Mutational analysis of a minibinder against a putative ester cyclase

The target was a putative ester cyclase from Hyphomicrobiales, with the sequence: MTNLEILETWFQRVWNEEDETAIDEMFVRDGRAVGLGAQTRVGGSEFREHEMLGPDEFKVFQKALLGLVQDVKISVTHHMTSGEWLCALCVFEGRSRKTGEPIKMTGTVYGRFSDDQIIEAFNHFDFLSLFQQLGSLDGDTFDRCLCGKQ

The starting design was a helical minibinder of 75 residues: SEAERRRREAQRVFDESEREIRRKGREVAPPGENPALEFKLEMLIAKQRHAAENGNIEKINAALAEALELIREAQ

This is the structural model for those sequences.
Amino acid sequence: MTNLEILETWFQRVWNEEDETAIDEMFVRDGRAVGLGAQTRVGGSEFREHEMLGPDEFKVFQKALLGLVQDVKISVTHHMTSGEWLCALCVFEGRSRKTGEPIKMTGTVYGRFSDDQIIEAFNHFDFLSLFQQLGSLDGDTFDRCLCGKQ
Amino acid sequence: SEAERRRREAQRVFDESEREIRRKGREVAPPGENPALEFKLEMLIAKQRHAAENGNIEKINAALAEALELIREAQ
């Protein structure tokens, strides 16, 4: 498979089909998934990226997110490939499990692939927007914070 | 082999640590009462399981210490 085909298959099986066994098959045992959680301050202006290592850690994230959304479809709208790497612009669509209302966010995946598997991925999705749409944050949170008011 | 012995010992350490984390976590927050804590503890247990598969007892114990700190902070 091409890098794009691997990523699209991953999105289809893991998120659309909610198939956790795809995580065992397609994410290497020591693979890194970065950016799918809150950064941790480690001192001064330094922050530690949130990372998950291997399938078992990713499954914890998958279960948590699927507890919030259903009918998930993730599409790649634009991509660039170089060697083992793919940079993809993605659209995450679905529905709130609580309300049934449609949700949509965008993001990027900088993925590294080998042997039809994901070995590393850096993720930057607009979870602020998602949590506003799910009602976990007020709908004006971004604008309120951007203008310097919490 | 030596690697197999290390993995078996790490598995034993992980099993005991997982039991302690789950017991103490439930004492502080019954199921559903603190979903953020539950998520963080499940993630730490998953990190321990990965470390155990590699025979890495040091990482298991570090994750245990982090889990106990989170539990203490939630009290």
């Amino acid at each position: 498979m091409t890098n794009l085909e691997i990523l699209e298959t991953w999105f289809q099986r893991v998120w659309n089909e909610e198939d956790e066994t795809a995580i065992d098959e397609m994410f290497v045992r020591d693979g890194r998934a970065v950016g799918l959680g809150a950064q941790t301050r480690v001192g001064g202006s330094e922050f530690r990226e949130h990372e998950m290592l291997g399938p078992d850690e990713f499954k914890v994230f998958q279960k948590a997110l699927l507890g919030l959304v259903q009918d998930v479809k993730i599409s790649v709208t634009h991509h660039m490939t170089s060697g083992e790497w793919l940079c993809a612009l993605c659209v995450f669509e679905g529905r709130s499990r609580k309300t049934g209302e449609p949700i949509k966010m965008t993001g990027t995946v900088y993925g590294r692939f080998s042997d039809d598997q994901i070995i590393e991925a850096f993720n930057h999705f607009d979870f602020l927007s998602l949590f506003q749409q799910l009602g976990s944050l007020d709908g004006d949170t971004f604008d309120r914070c951007l203008c310097g008011k919490q | 082999s030596e690697a197999e012995r290390r993995r078996r010992e790490a598995q034993r350490v992980f099993d005991e640590s997982e039991r302690e984390i789950r017991r103490k976590g439930r004492e502080v927050a019954p199921p559903g009462e603190n979903p953020a804590l539950e998520f963080k503890l499940e993630m730490l247990i998953a990190k321990q399981r990965h470390a155990a598969e590699n025979g890495n007892i040091e990482k298991i114990n570090a994750a245990l210490a982090e889990a106990l700190e989170l539990i203490r902070e939630a009290q």

The site on the target combined a helix bearing Asp56, Glu57, Val60, Phe61 and Ala64, a strand running from Glu51 through Met52 to Leu53, and a loop holding Arg29 and Asp30. The binder faced this mixture of charged and hydrophobic groups with its second helix. All structures and changes in binding described here were computed, and none was checked by experiment. Mutations refer to the binder, and each mutant was built from and compared with the working design, meaning the best sequence up to that point.

The sequence containing A46M was predicted to bind the target far more loosely than the starting design. Ala46, in the binder's second helix, had rested against target Asp56 and Glu57, and with methionine there the binder could not be placed reliably. An alanine in direct contact with the target often marks a spot with little spare room, so the longer side chain probably held the surfaces apart. Alanine was retained.

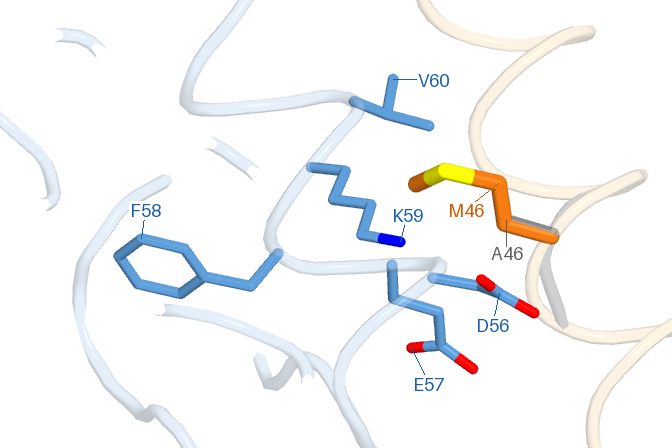
A46M laid onto the earlier design's pose, with the old side chain in gray, the new one in orange and target residues Asp56 through Val60 in blue. Here and below, any dashes link polar atoms that lie close in one sampled model; the text counts only contacts that most of the models share.

The F39Y mutant was predicted to associate with the target far more readily. Phe39, in the binder's second helix, had lain against target Val60 and Ala64. Tyrosine preserved those contacts and also reached target Phe61, although a hydrogen bond from binder Asn54 to target Arg29 was lost. No hydrogen bond to the target appeared for the new hydroxyl, so fuller coverage of the hydrophobic patch was the likeliest explanation. This mutant became the working design.

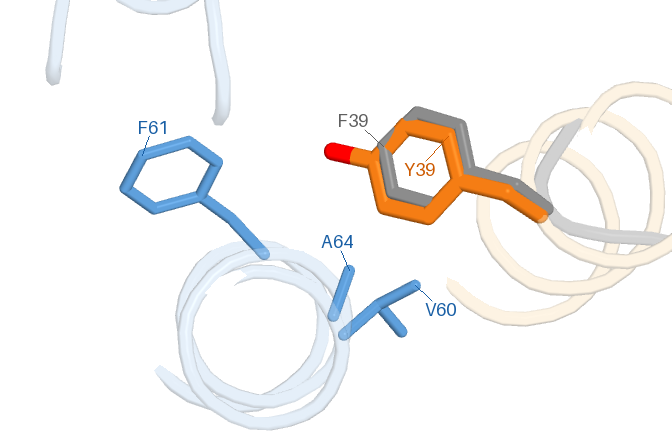
F39Y beside target Val60, Phe61 and Ala64.

M43K/A46K/E53H was computed to be highly detrimental to binding. In the binder, Met43 had nestled among target Met52, Glu57 and Val60, Ala46 had touched target Asp56 and Glu57, and Glu53 had sat near the like charge of target Asp56. The mutant yielded no dependable bound structure. Lysines might seem suited to an acidic surface, but these probably put charge into a partly hydrophobic contact and bulk into a tight one. The loss could not be assigned to any one mutation, and all were dropped.

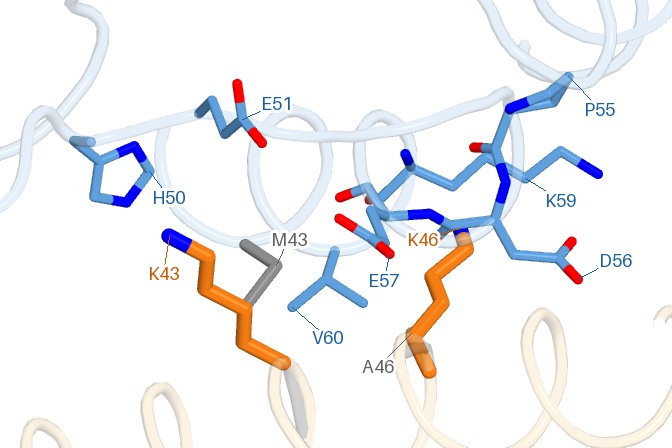
M43K and A46K laid onto the earlier design's pose, near target residues including Glu51, Asp56, Glu57 and Val60.

With E42F, the modelled binding was much looser than that of the working design. Glu42, in the binder's second helix, had only grazed target Val60, and phenylalanine did no more. A hydrophobic ring near a hydrophobic residue thus did not guarantee packing, though the contacts did not explain so large a loss. Glutamate stayed.

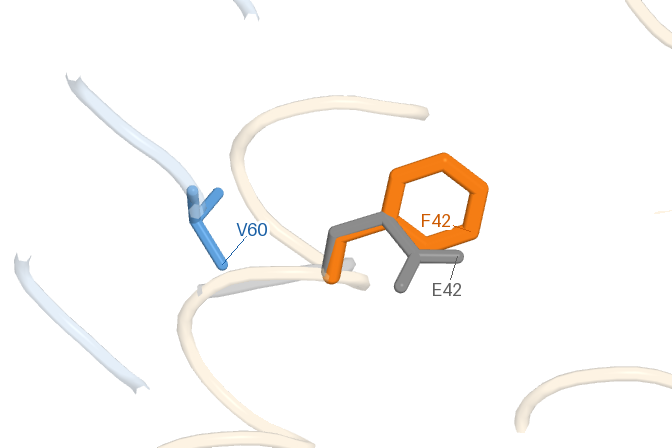
E42F next to target Val60.

The Y39Q/K47I/N54E mutant was expected to associate far less readily. It removed the binder's Tyr39 ring from target Val60, Phe61 and Ala64. It also replaced binder Lys47, which had hydrogen-bonded to the backbone of target Glu51 and formed a salt bridge while lying against target Glu57, and binder Asn54, which had merely brushed target Asp30. No trustworthy placement emerged. Losing the aromatic packing was a plausible cause, but this mutant did not isolate it. The working design was unchanged.

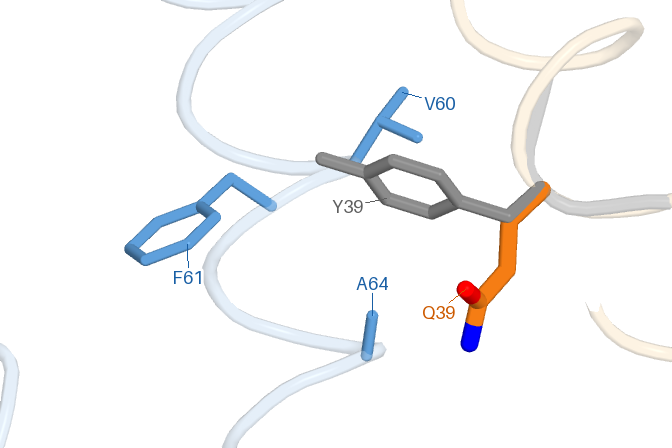
Y39Q laid onto the earlier design's pose, with target Val60, Phe61 and Ala64.

E66D was predicted to be roughly neutral for binding. Glu66, in the binder's third helix, had formed a salt bridge with target Arg48, whereas aspartate, one methylene shorter, made no lasting contact. The bridge apparently contributed little, as is common when water competes for charged groups. The mutation was not carried forward.

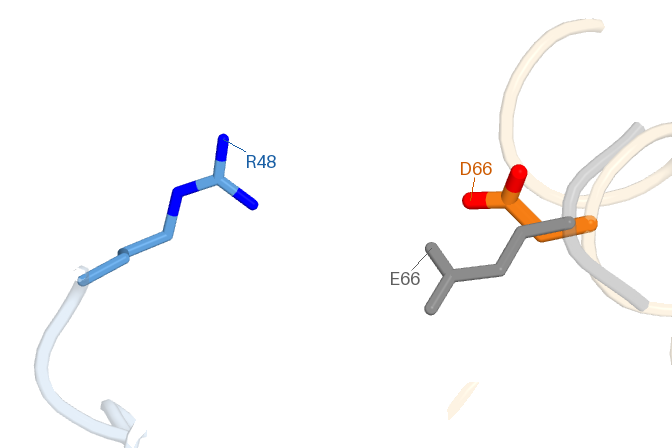
E66D with target Arg48.

The sequence containing M43Y/E53Y/E66R bound more loosely in the prediction. Binder Tyr43 gave up methionine's contacts with target Met52 and Val60, lying instead against the target's His50 and Glu57 and hydrogen-bonding to its Glu51 backbone. Binder Tyr53 removed a negative charge near target Asp56 and leaned on target Arg29, while binder Arg66 lost the bridge to target Arg48. Elsewhere, binder Asn54 gained a hydrogen bond to target Asp30, but binder Tyr39 left target Phe61 and binder Lys47 lost its backbone hydrogen bond. The disturbed hydrophobic packing may have outweighed the new contacts, and the mutant was set aside.

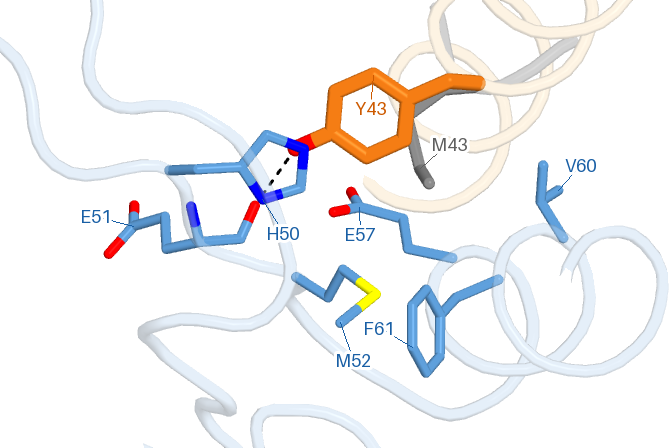
M43Y among target His50, Glu51, Met52, Glu57, Val60 and Phe61.

The K47V mutant was computed to associate about as readily as the working design. Valine still touched target Glu57 but could form neither lysine's salt bridge to it nor the hydrogen bond to the backbone of target Glu51. Meanwhile, binder Asn54 regained its hydrogen bond to target Arg29. Either the lysine's polar contacts were worth little or the regained bond offset their loss. Lysine remained in place.

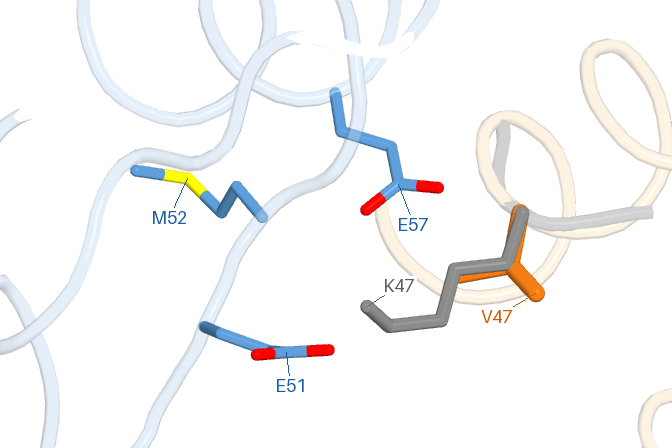
K47V near target Glu51, Met52 and Glu57.

Y39A was predicted to be strongly detrimental to binding. It reduced the side chain that had covered target Val60, Phe61 and Ala64 to a methyl group, and the binder no longer settled into a credible position. Because the mutation came alone, it offered direct evidence that the modelled interface depended on this residue, probably because a broad ring shielded the patch from water. Tyrosine was kept.

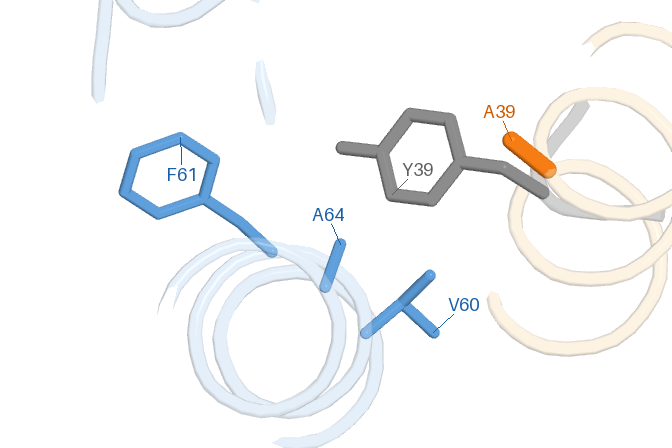
Y39A with target Val60, Phe61 and Ala64.

The sequence containing R49K was predicted to bind more tightly. Arg49, in the binder's second helix, had made only glancing contact with target Asp56, whereas lysine lay against that residue and formed a salt bridge with it. The hydrogen bond from binder Asn54 to target Arg29 also returned. Since the charge was unchanged, the gain probably came from geometry, with the slimmer lysine fitting better beside the carboxylate. R49K joined F39Y in the working design.

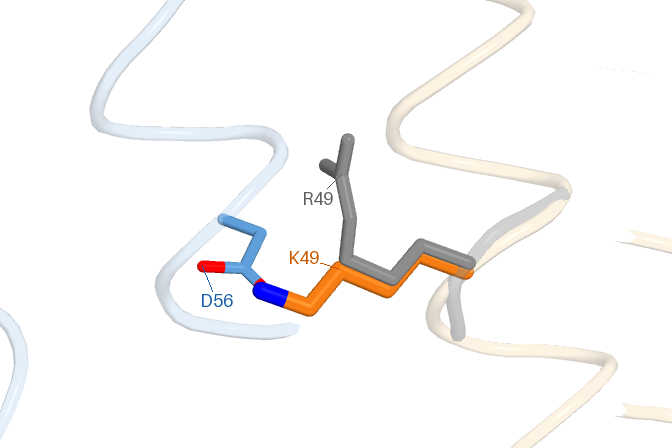
R49K beside target Asp56.

The S17A/H50R/N54D mutant was expected to associate more readily than that new working design. Binder His50 had hydrogen-bonded to target Asp30 and the backbone of target Arg29 while resting on target Leu53. Arginine kept the packing and a backbone hydrogen bond with Arg29, and formed a salt bridge with Asp30, at the price of approaching Arg29's positive charge. Binder Asp54 replaced asparagine's hydrogen bond to target Arg29 with a salt bridge. Position 17, in the binder's first helix, had no stable target contact before or after, and binder Lys47 lost its bond to the backbone of target Glu51. Matching the loop's charges with opposite ones plausibly explained the gain, although no mutation was tested alone. All three were carried forward.

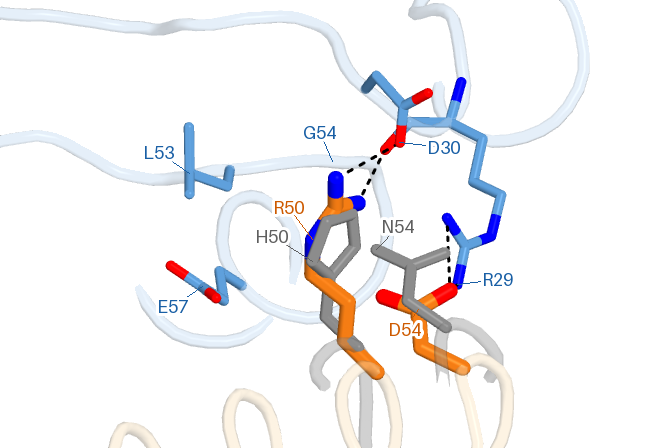
H50R and N54D with target residues including Arg29, Asp30 and Leu53.

M43Q was computed to be detrimental to binding. Like methionine, glutamine lay against target Met52 and Val60, but it exchanged packing on target Glu57 for a hydrogen bond to that residue's backbone. The side chains are similar in length, so the cost of stripping water from an amide in hydrophobic surroundings may have exceeded what the bond repaid. Methionine was retained.

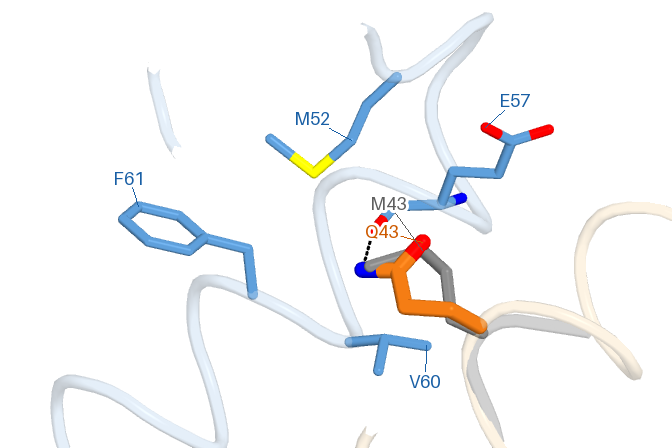
M43Q among target Met52, Glu57, Val60 and Phe61.

With K49A, the predicted binding was looser. Alanine scarcely reached target Asp56, losing both the packing and the salt bridge that lysine had supplied. Arginine had also made little contact here and had also fared worse than lysine, which suggested that the position rewarded a side chain that actually engaged the aspartate. The working design kept Lys49.

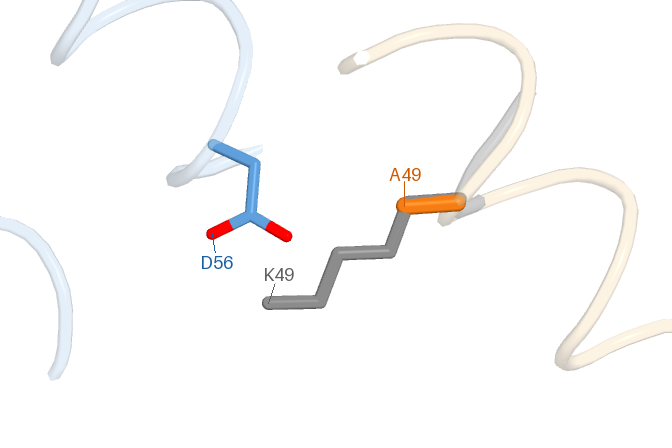
K49A next to target Asp56.

The F14L/R50H/E53R mutant was modelled as associating less readily. Restoring histidine at binder position 50 preserved contact with target Leu53 and the Arg29 backbone but turned the salt bridge with target Asp30 back into a hydrogen bond. Binder Glu53, though still near target Asp56, had by now formed a salt bridge with target Arg29, which arginine only skimmed. Binder Lys49 also lost its packing and bridge to target Asp56. Neither residue at position 14, in the binder's first helix, made lasting target contact. Weaker charge pairing was a reasonable explanation, though an effect of F14L on the fold could not be excluded. None of the mutations was kept.

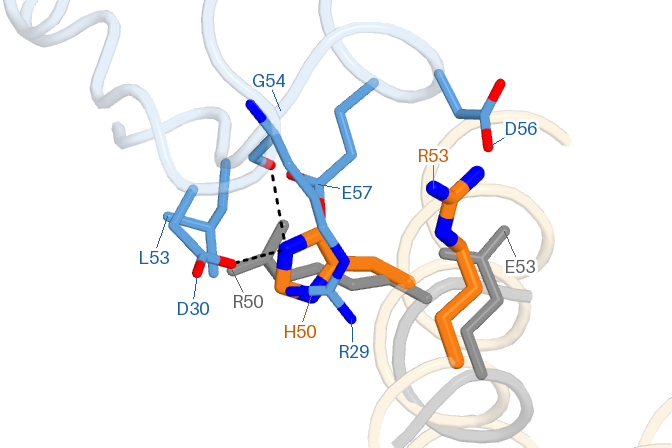
R50H and E53R with target residues including Arg29, Asp30, Leu53 and Asp56.

Y39N/A46L/D54A was predicted to be severely detrimental to binding. It took the ring away from target Val60, Phe61 and Ala64, put a branched side chain where alanine had met target Asp56 and Glu57, and removed the carboxylate that position 54 had offered target Arg29. The complex could not be modelled with confidence. The result echoed the earlier losses at binder positions 39 and 46 without revealing each mutation's share, and the mutant was discarded.

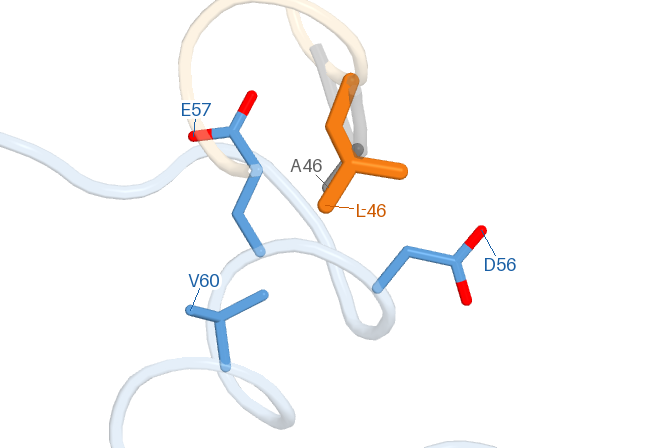
A46L near target Asp56, Glu57 and Val60.

The sequence containing E20A was predicted to bind with essentially unchanged tightness. Position 20 lay in the binder's first helix, where neither glutamate nor alanine made persistent contact with the target, so there was presumably little to gain or lose. Glutamate stayed in the working design.

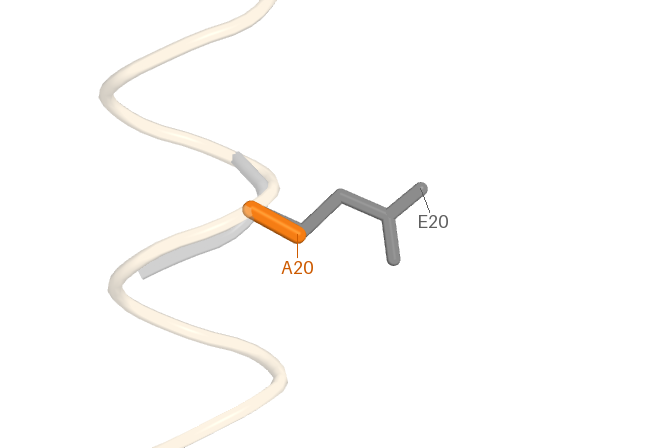
E20A in the binder, with no target residue near enough to be drawn.

The K47R mutant was expected to associate about as readily as the working design. Arginine preserved the salt bridge with target Glu57 but no longer packed against it, and binder Lys49 lost its packing against target Asp56. Together with K47V, this suggested that position 47 tolerated quite different side chains despite lying in the interface. The mutation was not adopted.

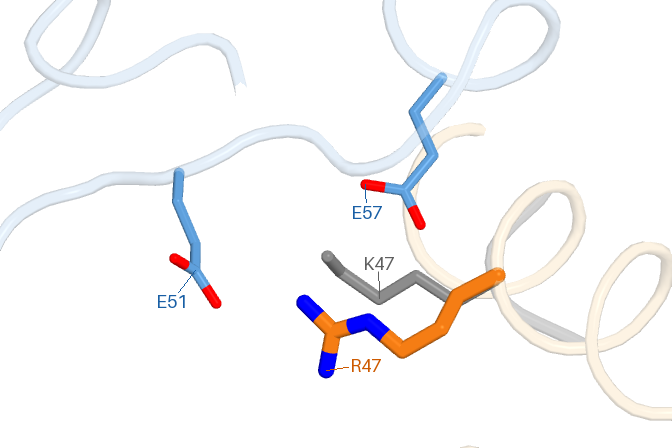
K47R with target Glu51 and Glu57.

The best design overall carried S17A/F39Y/R49K/H50R/N54D. It was predicted to bind far better than the starting design, and its interface was modelled with confidence. Its sequence was: SEAERRRREAQRVFDEAEREIRRKGREVAPPGENPALEYKLEMLIAKQKRAAEDGNIEKINAALAEALELIREAQ

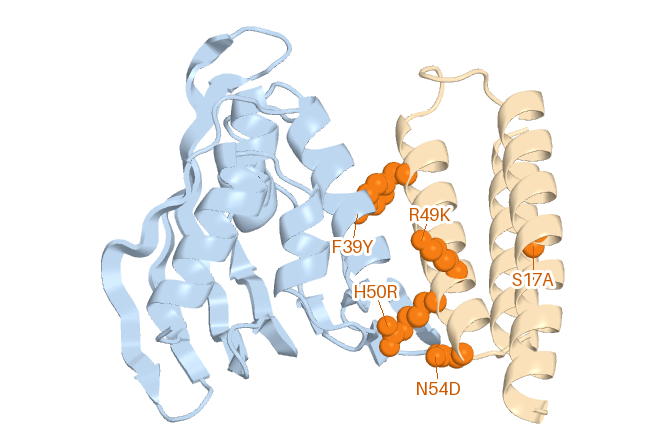
The whole final complex, with the target in pale blue, the binder in pale orange and the side chains that differ from the start as orange spheres.

Taken together, the predictions favored a binder whose second helix combined close hydrophobic packing with well-placed charges. The packing called for an aromatic ring at position 39, preferably tyrosine, over target Val60, Phe61 and Ala64; a flexible, nonpolar methionine at 43 against target Met52, Glu57 and Val60; and a small alanine at 46 against target Asp56 and Glu57. Among the charges, lysine at 49 was favored opposite target Asp56. Arginine at 50 facing target Asp30, and acidic residues at 53 and 54 facing target Arg29, were supported only by combined mutations. Binder positions 20, 47 and 66 tolerated the single substitutions tried. The predictions argued against removing the ring at 39, placing phenylalanine at 42, introducing polar or charged side chains at 43, enlarging residue 46, or cutting residue 49 back to alanine.